Antibody Fv variants against a DUF1486 family protein

Target, a DUF1486 family protein: MTDYAERVHEYYDAVDADRIDDLLDLFADDVVYDRPGQPPIEGKAELEAFYREGRPLEDGSHTVHDVLVDGSRAAVRGTFSGVQDGEDVEFGFADVHVFEDGRIAERYTYTDRDTV

Starting Fv, numbered sequentially along each chain: VH: QVQLQHSGGGLEQPGGSLRISCAASGFKISFYYMSWVRQAPGKGLQWVSTINGGGGSIHYADSVRGRFTVSRDTSKNMVYLQMNSLRVEDTALYYCVKESLFDSFWGQGTLVTVSS VL: DIQMTQSPATLSVSPGETVTLSCRASQSIRYGFAWYRHKAGQAPMILVSGSGKPSSGAPARFSGSGYGTEFTLTITSLQSEDFAVYYCLQRNHTPWTFGQGTKVEVK

Folding the sequences together gives this model.
Amino acid sequence: MTDYAERVHEYYDAVDADRIDDLLDLFADDVVYDRPGQPPIEGKAELEAFYREGRPLEDGSHTVHDVLVDGSRAAVRGTFSGVQDGEDVEFGFADVHVFEDGRIAERYTYTDRDTV
Amino acid sequence: QVQLQHSGGGLEQPGGSLRISCAASGFKISFYYMSWVRQAPGKGLQWVSTINGGGGSIHYADSVRGRFTVSRDTSKNMVYLQMNSLRVEDTALYYCVKESLFDSFWGQGTLVTVSS
Amino acid sequence: DIQMTQSPATLSVSPGETVTLSCRASQSIRYGFAWYRHKAGQAPMILVSGSGKPSSGAPARFSGSGYGTEFTLTITSLQSEDFAVYYCLQRNHTPWTFGQGTKVEVK
Repeated sequence: MTDYAERVHEYYDAVDADRIDDLLDLFADDVVYDRPGQPPIEGKAELEAFYREGRPLEDGSHTVHDVLVDGSRAAVRGTFSGVQDGEDVEFGFADVHVFEDGRIAERYTYTDRDTV
Repeated sequence: QVQLQHSGGGLEQPGGSLRISCAASGFKISFYYMSWVRQAPGKGLQWVSTINGGGGSIHYADSVRGRFTVSRDTSKNMVYLQMNSLRVEDTALYYCVKESLFDSFWGQGTLVTVSS
Repeated sequence: DIQMTQSPATLSVSPGETVTLSCRASQSIRYGFAWYRHKAGQAPMILVSGSGKPSSGAPARFSGSGYGTEFTLTITSLQSEDFAVYYCLQRNHTPWTFGQGTKVEVK
């Protein structure tokens, strides 16, 4: 049994530590990542460009409050604290990670804001 | 490979209604923003509407709000634009667009002509 | 609504030249820009967007730059198919808005 809860924590650790190569390795090549208010990220090339050049959030810290796993799906409830466009931000979020072959093939982010 | 096939264009009178359609293949419309963009004769490009992958976020240009409705049938992978209360200024080539964060794919368009 | 203002309106150039087109947003759109080439009789084609690198299928001679309110499209070594109308677009805030277009024509 793959420990998807552990995989989920690996994601937040990598993104908080700005370990972009480790972060990208967690995703499937054909990933679709849907975020509020923006068109979805399609594939690793767009994902890499997003994390290296287009990322709206900086100096981030994710606090994971709940992880719920059912089969190859993991749902997360948490709080993000960081900087966006030079301003401090804090918001609640929920992520759904859908795994295929041990990698994130689909990711959905919901927040208590209109966009991130 | 991605394809967007248009249908349903034609001639209508002011005050009439018309539904145009976009058949998508090579991707699932439920994963992407789908947009309608139009170009009136001799004019530039004008965004008309966008529906997100989940279907819950729908936006319209002010000039069409209340008259046009975007909808879709995810089982048939189809996007629709219902155009009611048509005006002469709605005459345009209408494009269906698949949107991702850093890319887009455009159909060839369908012509809608509104004249008395 | 965010206004996108393109300059110049028309550019007369010879094949092989390098050109830079400009677009200004009336308020910050961060990296939410895109540039399109529109040749008569064809669908618009995305060239570059917020990453600044050519989009899928776009020729490598196109590059974009900018963050916030000022954006550019650079075309190195203009080809015959590049004589067309170019549009910038912001997708950061609804309603999404296009610039008015820049026509690139042969000198």

All structures, and all gains or losses in binding, were computed rather than measured.

1. Carrying VH Phe31Leu, Tyr32His and Lys98Ser, the binder was predicted to be severely impaired relative to the starting design, which remained the running best. No reliable complex emerged. In CDR-H1, Phe31 had rested against target Val32 and Glu106, and Tyr32 against target Pro40 and Glu42, while Lys98 in CDR-H3 had formed a salt bridge with Glu42. Losing ring surface and charge pairing together may explain the result.

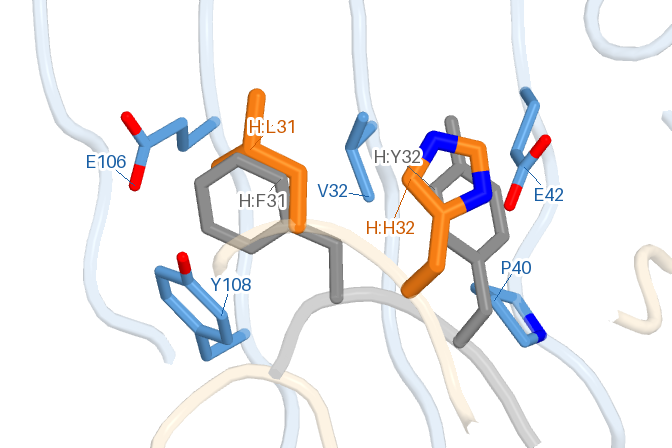
VH Phe31Leu and Tyr32His near target Val32, Pro40, Glu42 and Glu106, with old side chains gray, new ones orange and target residues blue. These views use one predicted model apiece and draw its polar contacts as dashes; the discussion ignores those that don't recur across predictions.

2. Carrying VH Ser100Arg, VH Leu101Trp and VL Tyr31Leu, the modelled complex appeared far less stable than the running best, with no dependable placement. Ser100 had hydrogen-bonded to target Glu46, Leu101 had lain against target Ile41 and Phe50, and Tyr31 in CDR-L1 had bonded to the target's Gly54 backbone. Two bulky neighbours may have crowded CDR-H3.

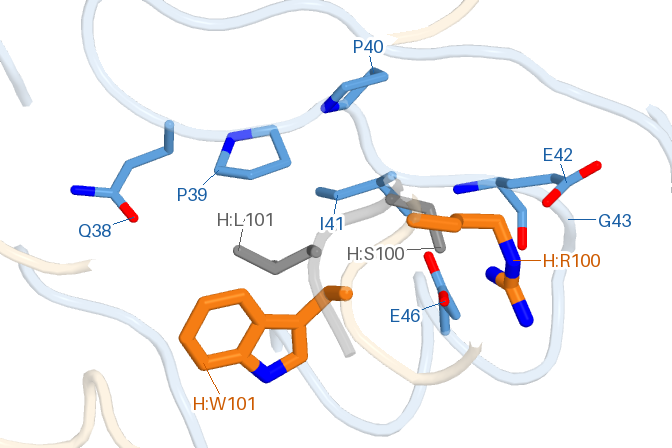
VH Ser100Arg and Leu101Trp, overlaid on the earlier pose near target Pro40, Ile41 and Glu46.

3. By the model's reckoning, the variant with VH Leu101Tyr, VL Arg30Glu and VL Tyr31Ile was a weaker binder than the running best. Tyr101 preserved leucine's contacts, but Glu30 turned a salt bridge with target Asp85 into a probably repulsive pairing. Hydrogen bonds from VL Tyr31 to target Gly54 and from VL framework Tyr67 to Asp85 also disappeared.

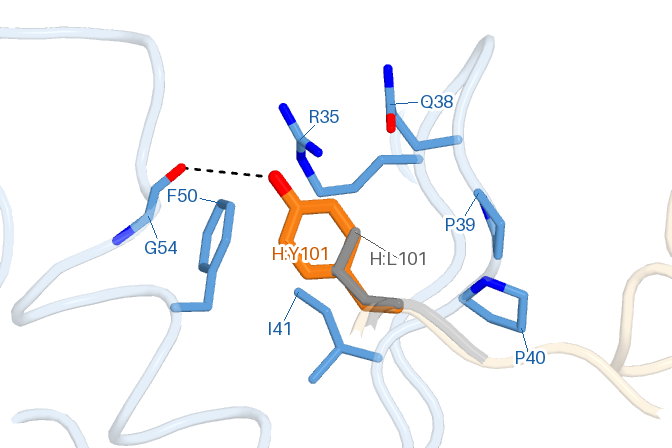
VH Leu101Tyr near target Gln38, Pro40, Ile41 and Phe50.

4. With VH Tyr32Phe and Asp103Asn included, the binder was expected to outbind the running best, and it took that place. Phe32 gave up the hydrogen bond to target Glu42 but still packed against it and Pro40, suggesting a dispensable hydroxyl. Asn103 in CDR-H3 kept its backbone hydrogen bond to target Glu46 while removing a negative charge beside that acid. Relief of repulsion was plausible, although neither replacement was tested alone.

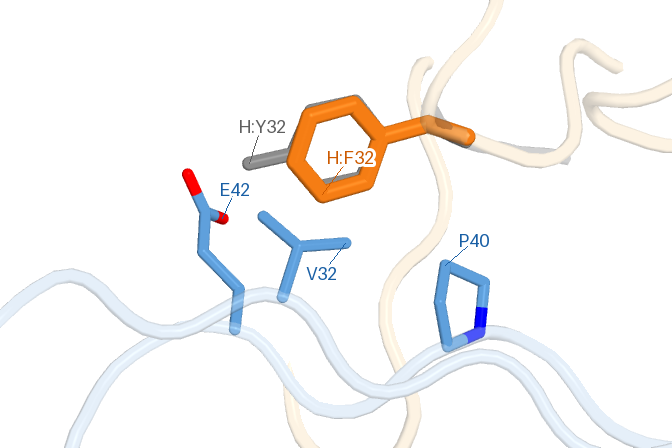
VH Tyr32Phe near target Val32, Pro40 and Glu42.

5. For VH Phe32Val, Tyr33Ser and Ser100Ile, the model indicated impaired binding relative to the running best. Tyr33 in CDR-H1 had covered the target's Gln38–Pro40 loop and bonded to its backbone, whereas the smaller Val32 and Ser33 only grazed it. Ile100 touched target Glu42 and Glu46 but offered no hydroxyl. New VL contacts with target Gln38, Glu53 and Asp85 evidently did not compensate.

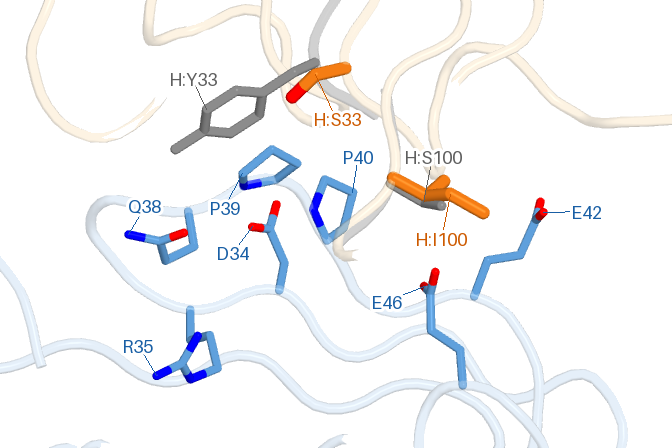
VH Tyr33Ser and Ser100Ile near target Gln38, Pro39, Pro40, Glu42 and Glu46.

6. With VH Tyr33Gln, VH Ser100Asn and VL Arg30Trp, the predicted interface was far worse than that of the running best. Gln33 scarcely reached the target's proline loop, and Asn100 hydrogen-bonded to target Glu42 instead of Glu46. Trp30 exchanged the salt bridge with target Asp85 for a hydrogen bond and broader packing, apparently too little to offset the losses.

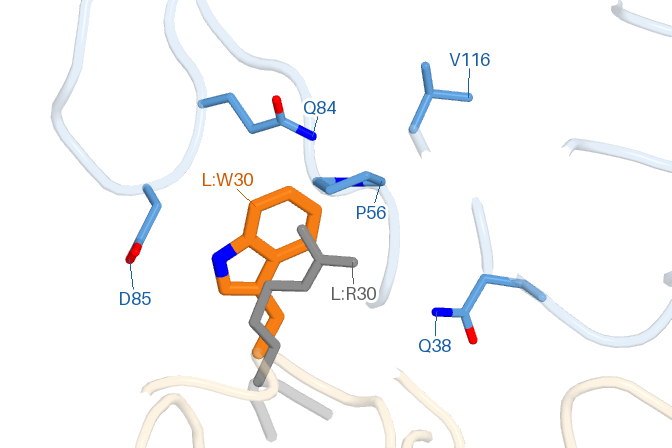
VL Arg30Trp near target Pro56, Gln84 and Asp85.

7. Carrying VH Phe32Gln, VH Glu99Val and VL Arg91Lys, the binder was predicted to be greatly impaired against the running best, and could not be placed with confidence. Glu99 in CDR-H3 and Arg91 in CDR-L3 had only brushed the target around Pro39. Losing the ring against target Pro40 was therefore one likely cause, though effects on the binder's own loops remained possible.

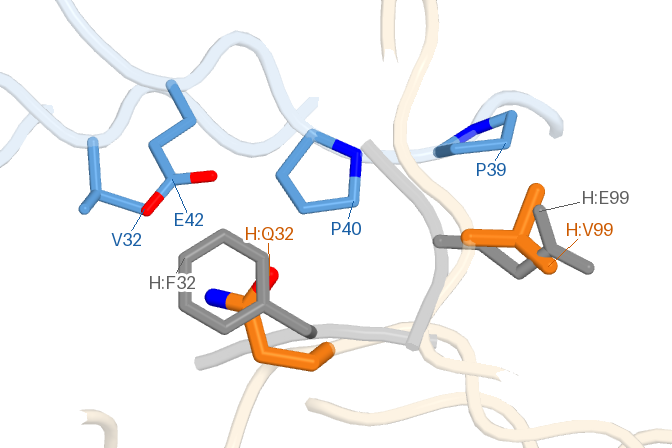
VH Phe32Gln and Glu99Val, overlaid on the earlier pose near target Pro39, Pro40 and Glu42.

8. Carrying VH Ser100Ala and VL Arg30Lys, the computed complex appeared much less stable than the running best. Lys30 maintained the salt bridge with target Asp85, whereas Ala100 lost the hydrogen bond to target Glu46. This pointed to the serine hydroxyl, a good donor to a carboxylate, without isolating it.

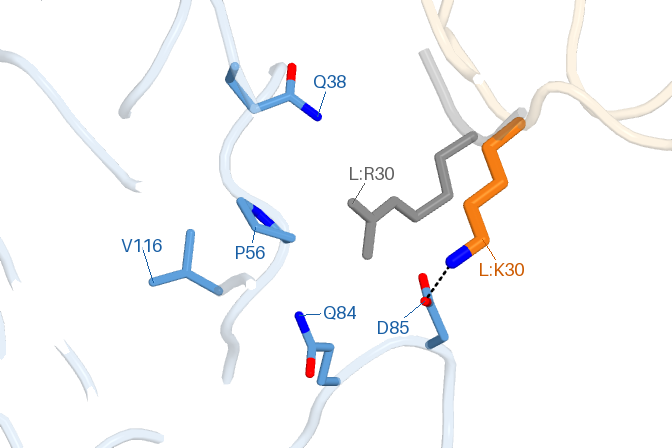
VL Arg30Lys near target Pro56, Gln84 and Asp85.

9. By the model's reckoning, the VH Phe32Leu and Tyr33Arg variant was a far weaker binder than the running best, lacking any credible binding position. Both rings against the target's Pro39–Pro40 segment were gone. Aromatic faces pack well on proline, and these aliphatic and charged substitutes probably could not reproduce that fit.

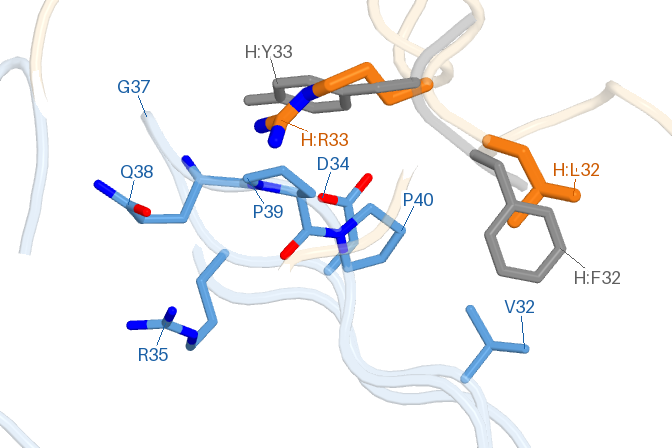
VH Phe32Leu and Tyr33Arg, overlaid on the earlier pose near target Gln38, Pro39 and Pro40.

10. With VH Asn103His and VL Ser51Val included, the binder was expected to fall far short of the running best. Val51 in CDR-L2 gained packing on target Glu53, but His103 lost the backbone bond to target Glu46, and VL Tyr31 left target Gly54. The new side chains may have disturbed neighbouring loops.

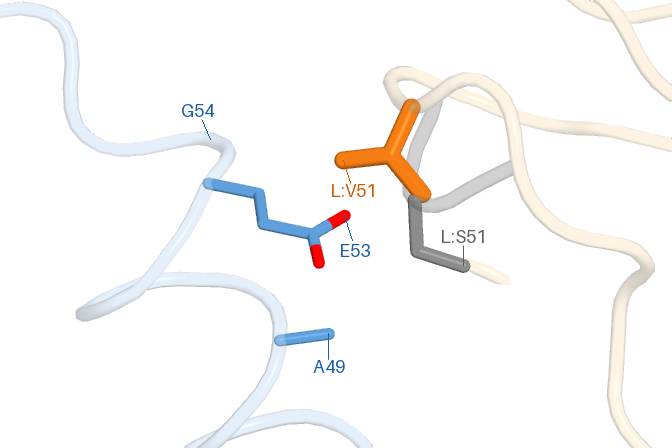
VL Ser51Val near target Ala49, Glu53 and Gly54.

11. For VH Tyr33Trp and VL Tyr31Ile, the model indicated essentially unaltered binding, and the running best was retained. Trp33 gave up the bond to the target's Gln38 backbone but extended its packing to Gly37. Ile31 still touched target Gly54, losing the hydrogen bond there and the contact with Pro56. Either both replacements were neutral or their effects cancelled.

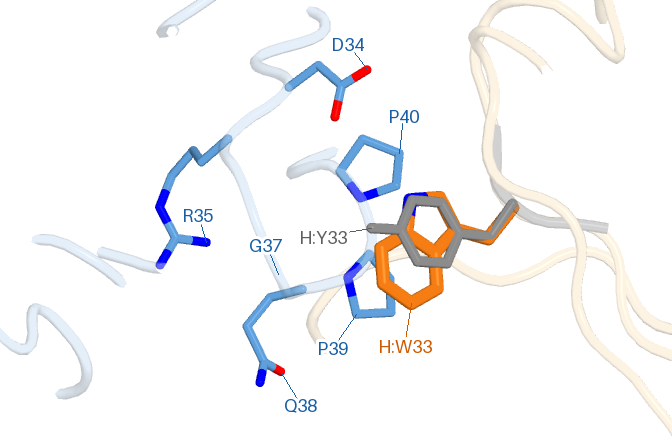
VH Tyr33Trp near target Gly37, Gln38, Pro39 and Pro40.

12. With VH Ser100Leu and VL Asn92Leu, the predicted interface was much poorer than that of the running best. Position 92 in CDR-L3 remained marginal to target Gln38. Leu100 packed on target Pro40 and Glu42 instead of bonding to Glu46, and VH Phe31 left target Val32. Despite a new salt bridge between VL Lys53 and target Glu53, nonpolar bulk again seemed a poor substitute for serine.

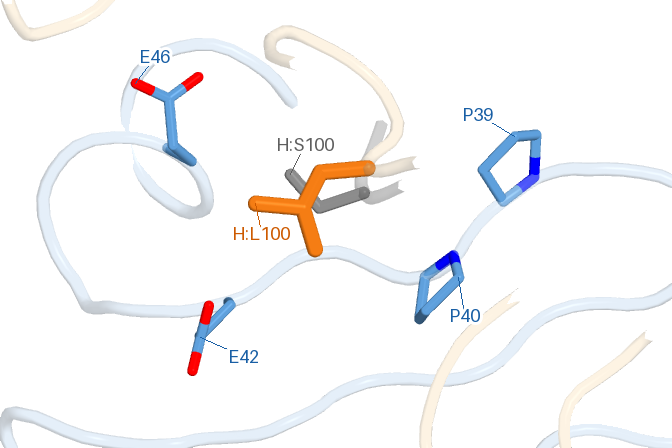
VH Ser100Leu near target Pro40, Glu42 and Glu46.

13. Carrying VH Tyr33Trp, VL Gly32Leu and VL Arg91Lys, the binder was predicted to improve on the running best, and replaced it. Trp33 again traded a hydrogen bond for coverage of target Gly37–Pro40. Leu32 in CDR-L1 packed against target Gln38, where glycine had made no lasting contact, while Lys91 stayed peripheral. Fuller enclosure of the loop by both chains was a reasonable explanation, but the contributions could not be separated.

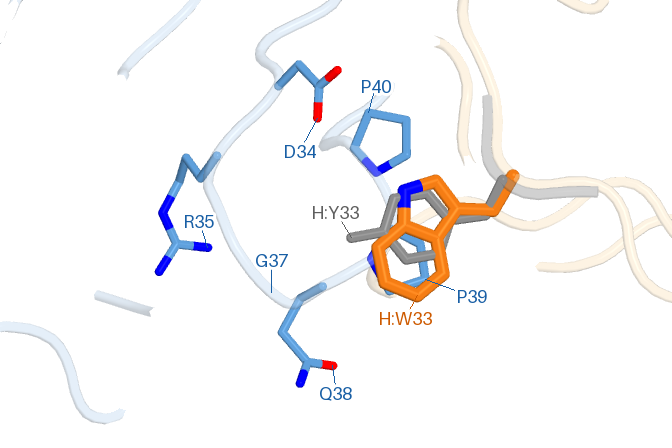
VH Tyr33Trp beside the target loop from Gly37 to Pro40.

14. Carrying VH Phe102Gly, VL Tyr31Arg and VL Trp96Arg, the modelled complex appeared far less stable than the running best, with no trustworthy arrangement. Phe102 in CDR-H3 had packed on the target helix at Glu46, Ala49 and Phe50, and Trp96 in CDR-L3 on target Pro39. Tyr31 now lay against target Arg55, where another arginine might be repelled. Any of the three lost rings could have mattered.

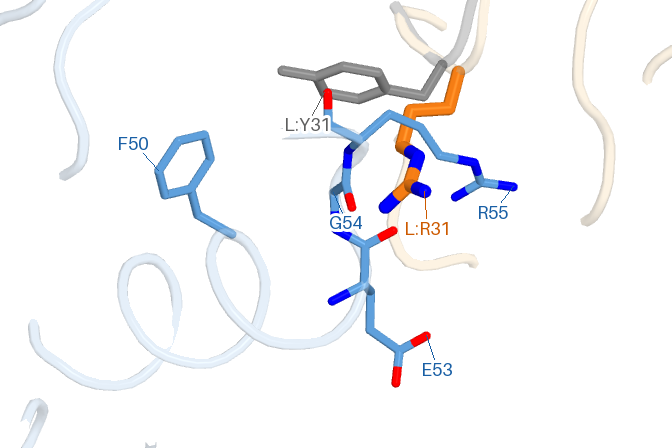
VL Tyr31Arg, overlaid on the earlier pose near target Gly54 and Arg55.

15. By the model's reckoning, the variant with VH Ser100Thr and VL Ser51Arg was a much weaker binder than the running best. The binder shifted: Thr100 held no persistent contact, and position 51 moved from the edge of target Ala49 and Glu53 to skim Asp16 and Ser61. Threonine retains a hydroxyl, so its branching or the long arginine may have been responsible; the contacts did not settle which.

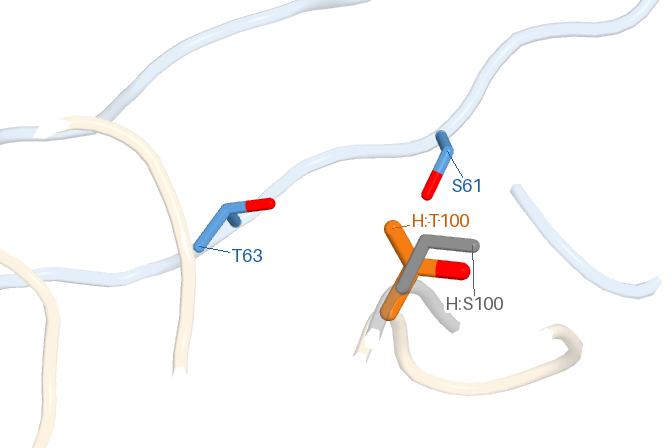
VH Ser100Thr, with the old binder overlaid on the new pose and target Ser61 and Thr63 drawn.

16. With VH Asn52Thr, VH Leu101Ala and VL Trp96Tyr included, the binder was expected to underperform the running best. Position 52 in CDR-H2 engaged the target in neither form. Ala101 kept the backbone bond to target Pro40 and the contact with Ile41 but no longer reached Phe50, and Tyr96 lost target Pro39. Reduced hydrophobic packing was the probable cost.

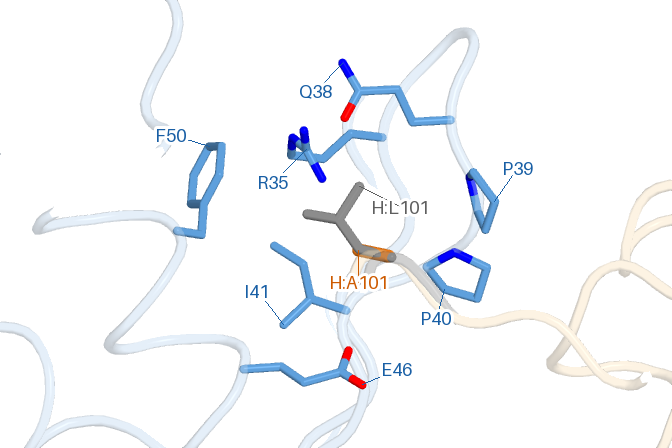
VH Leu101Ala near target Pro40, Ile41 and Phe50.

Candidate 13 was the best overall, combining VH Tyr32Phe, Tyr33Trp and Asp103Asn with VL Gly32Leu and Arg91Lys. It was predicted to bind far better than the starting design, through a confidently modelled interface.

Final sequence: VH: QVQLQHSGGGLEQPGGSLRISCAASGFKISFFWMSWVRQAPGKGLQWVSTINGGGGSIHYADSVRGRFTVSRDTSKNMVYLQMNSLRVEDTALYYCVKESLFNSFWGQGTLVTVSS VL: DIQMTQSPATLSVSPGETVTLSCRASQSIRYLFAWYRHKAGQAPMILVSGSGKPSSGAPARFSGSGYGTEFTLTITSLQSEDFAVYYCLQKNHTPWTFGQGTKVEVK

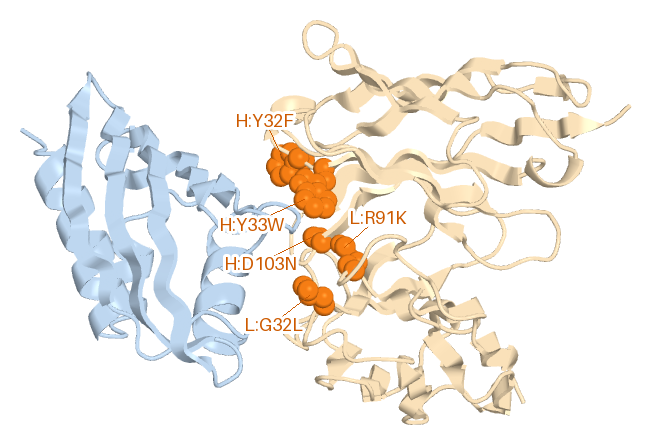
The final complex, with the target pale blue, the binder pale orange and side chains that differ from the start as orange spheres.

The predictions favored enclosing the target's Gly37–Pro40 loop with large rings: phenylalanine at VH 32, tryptophan or tyrosine at VH 33 and tryptophan at VL 96, with leucine at VL 32 beside Gln38. They favored CDR-H3 keeping Lys98 paired with target Glu42, a small Ser100 bonding to target Glu46, and hydrophobic Leu101 and Phe102 against target Ile41, Ala49 and Phe50, with neutral asparagine at 103. At the margins, VH Phe31 covered target Val32 and Glu106, and VL Tyr31 and Tyr67 met target Arg55. Disfavored candidates removed the CDR-H1 rings, replaced VH Ser100, resized VH Leu101 or placed an acid beside target Asp85. Because replacements always came in groups, these preferences remained inferences about individual positions.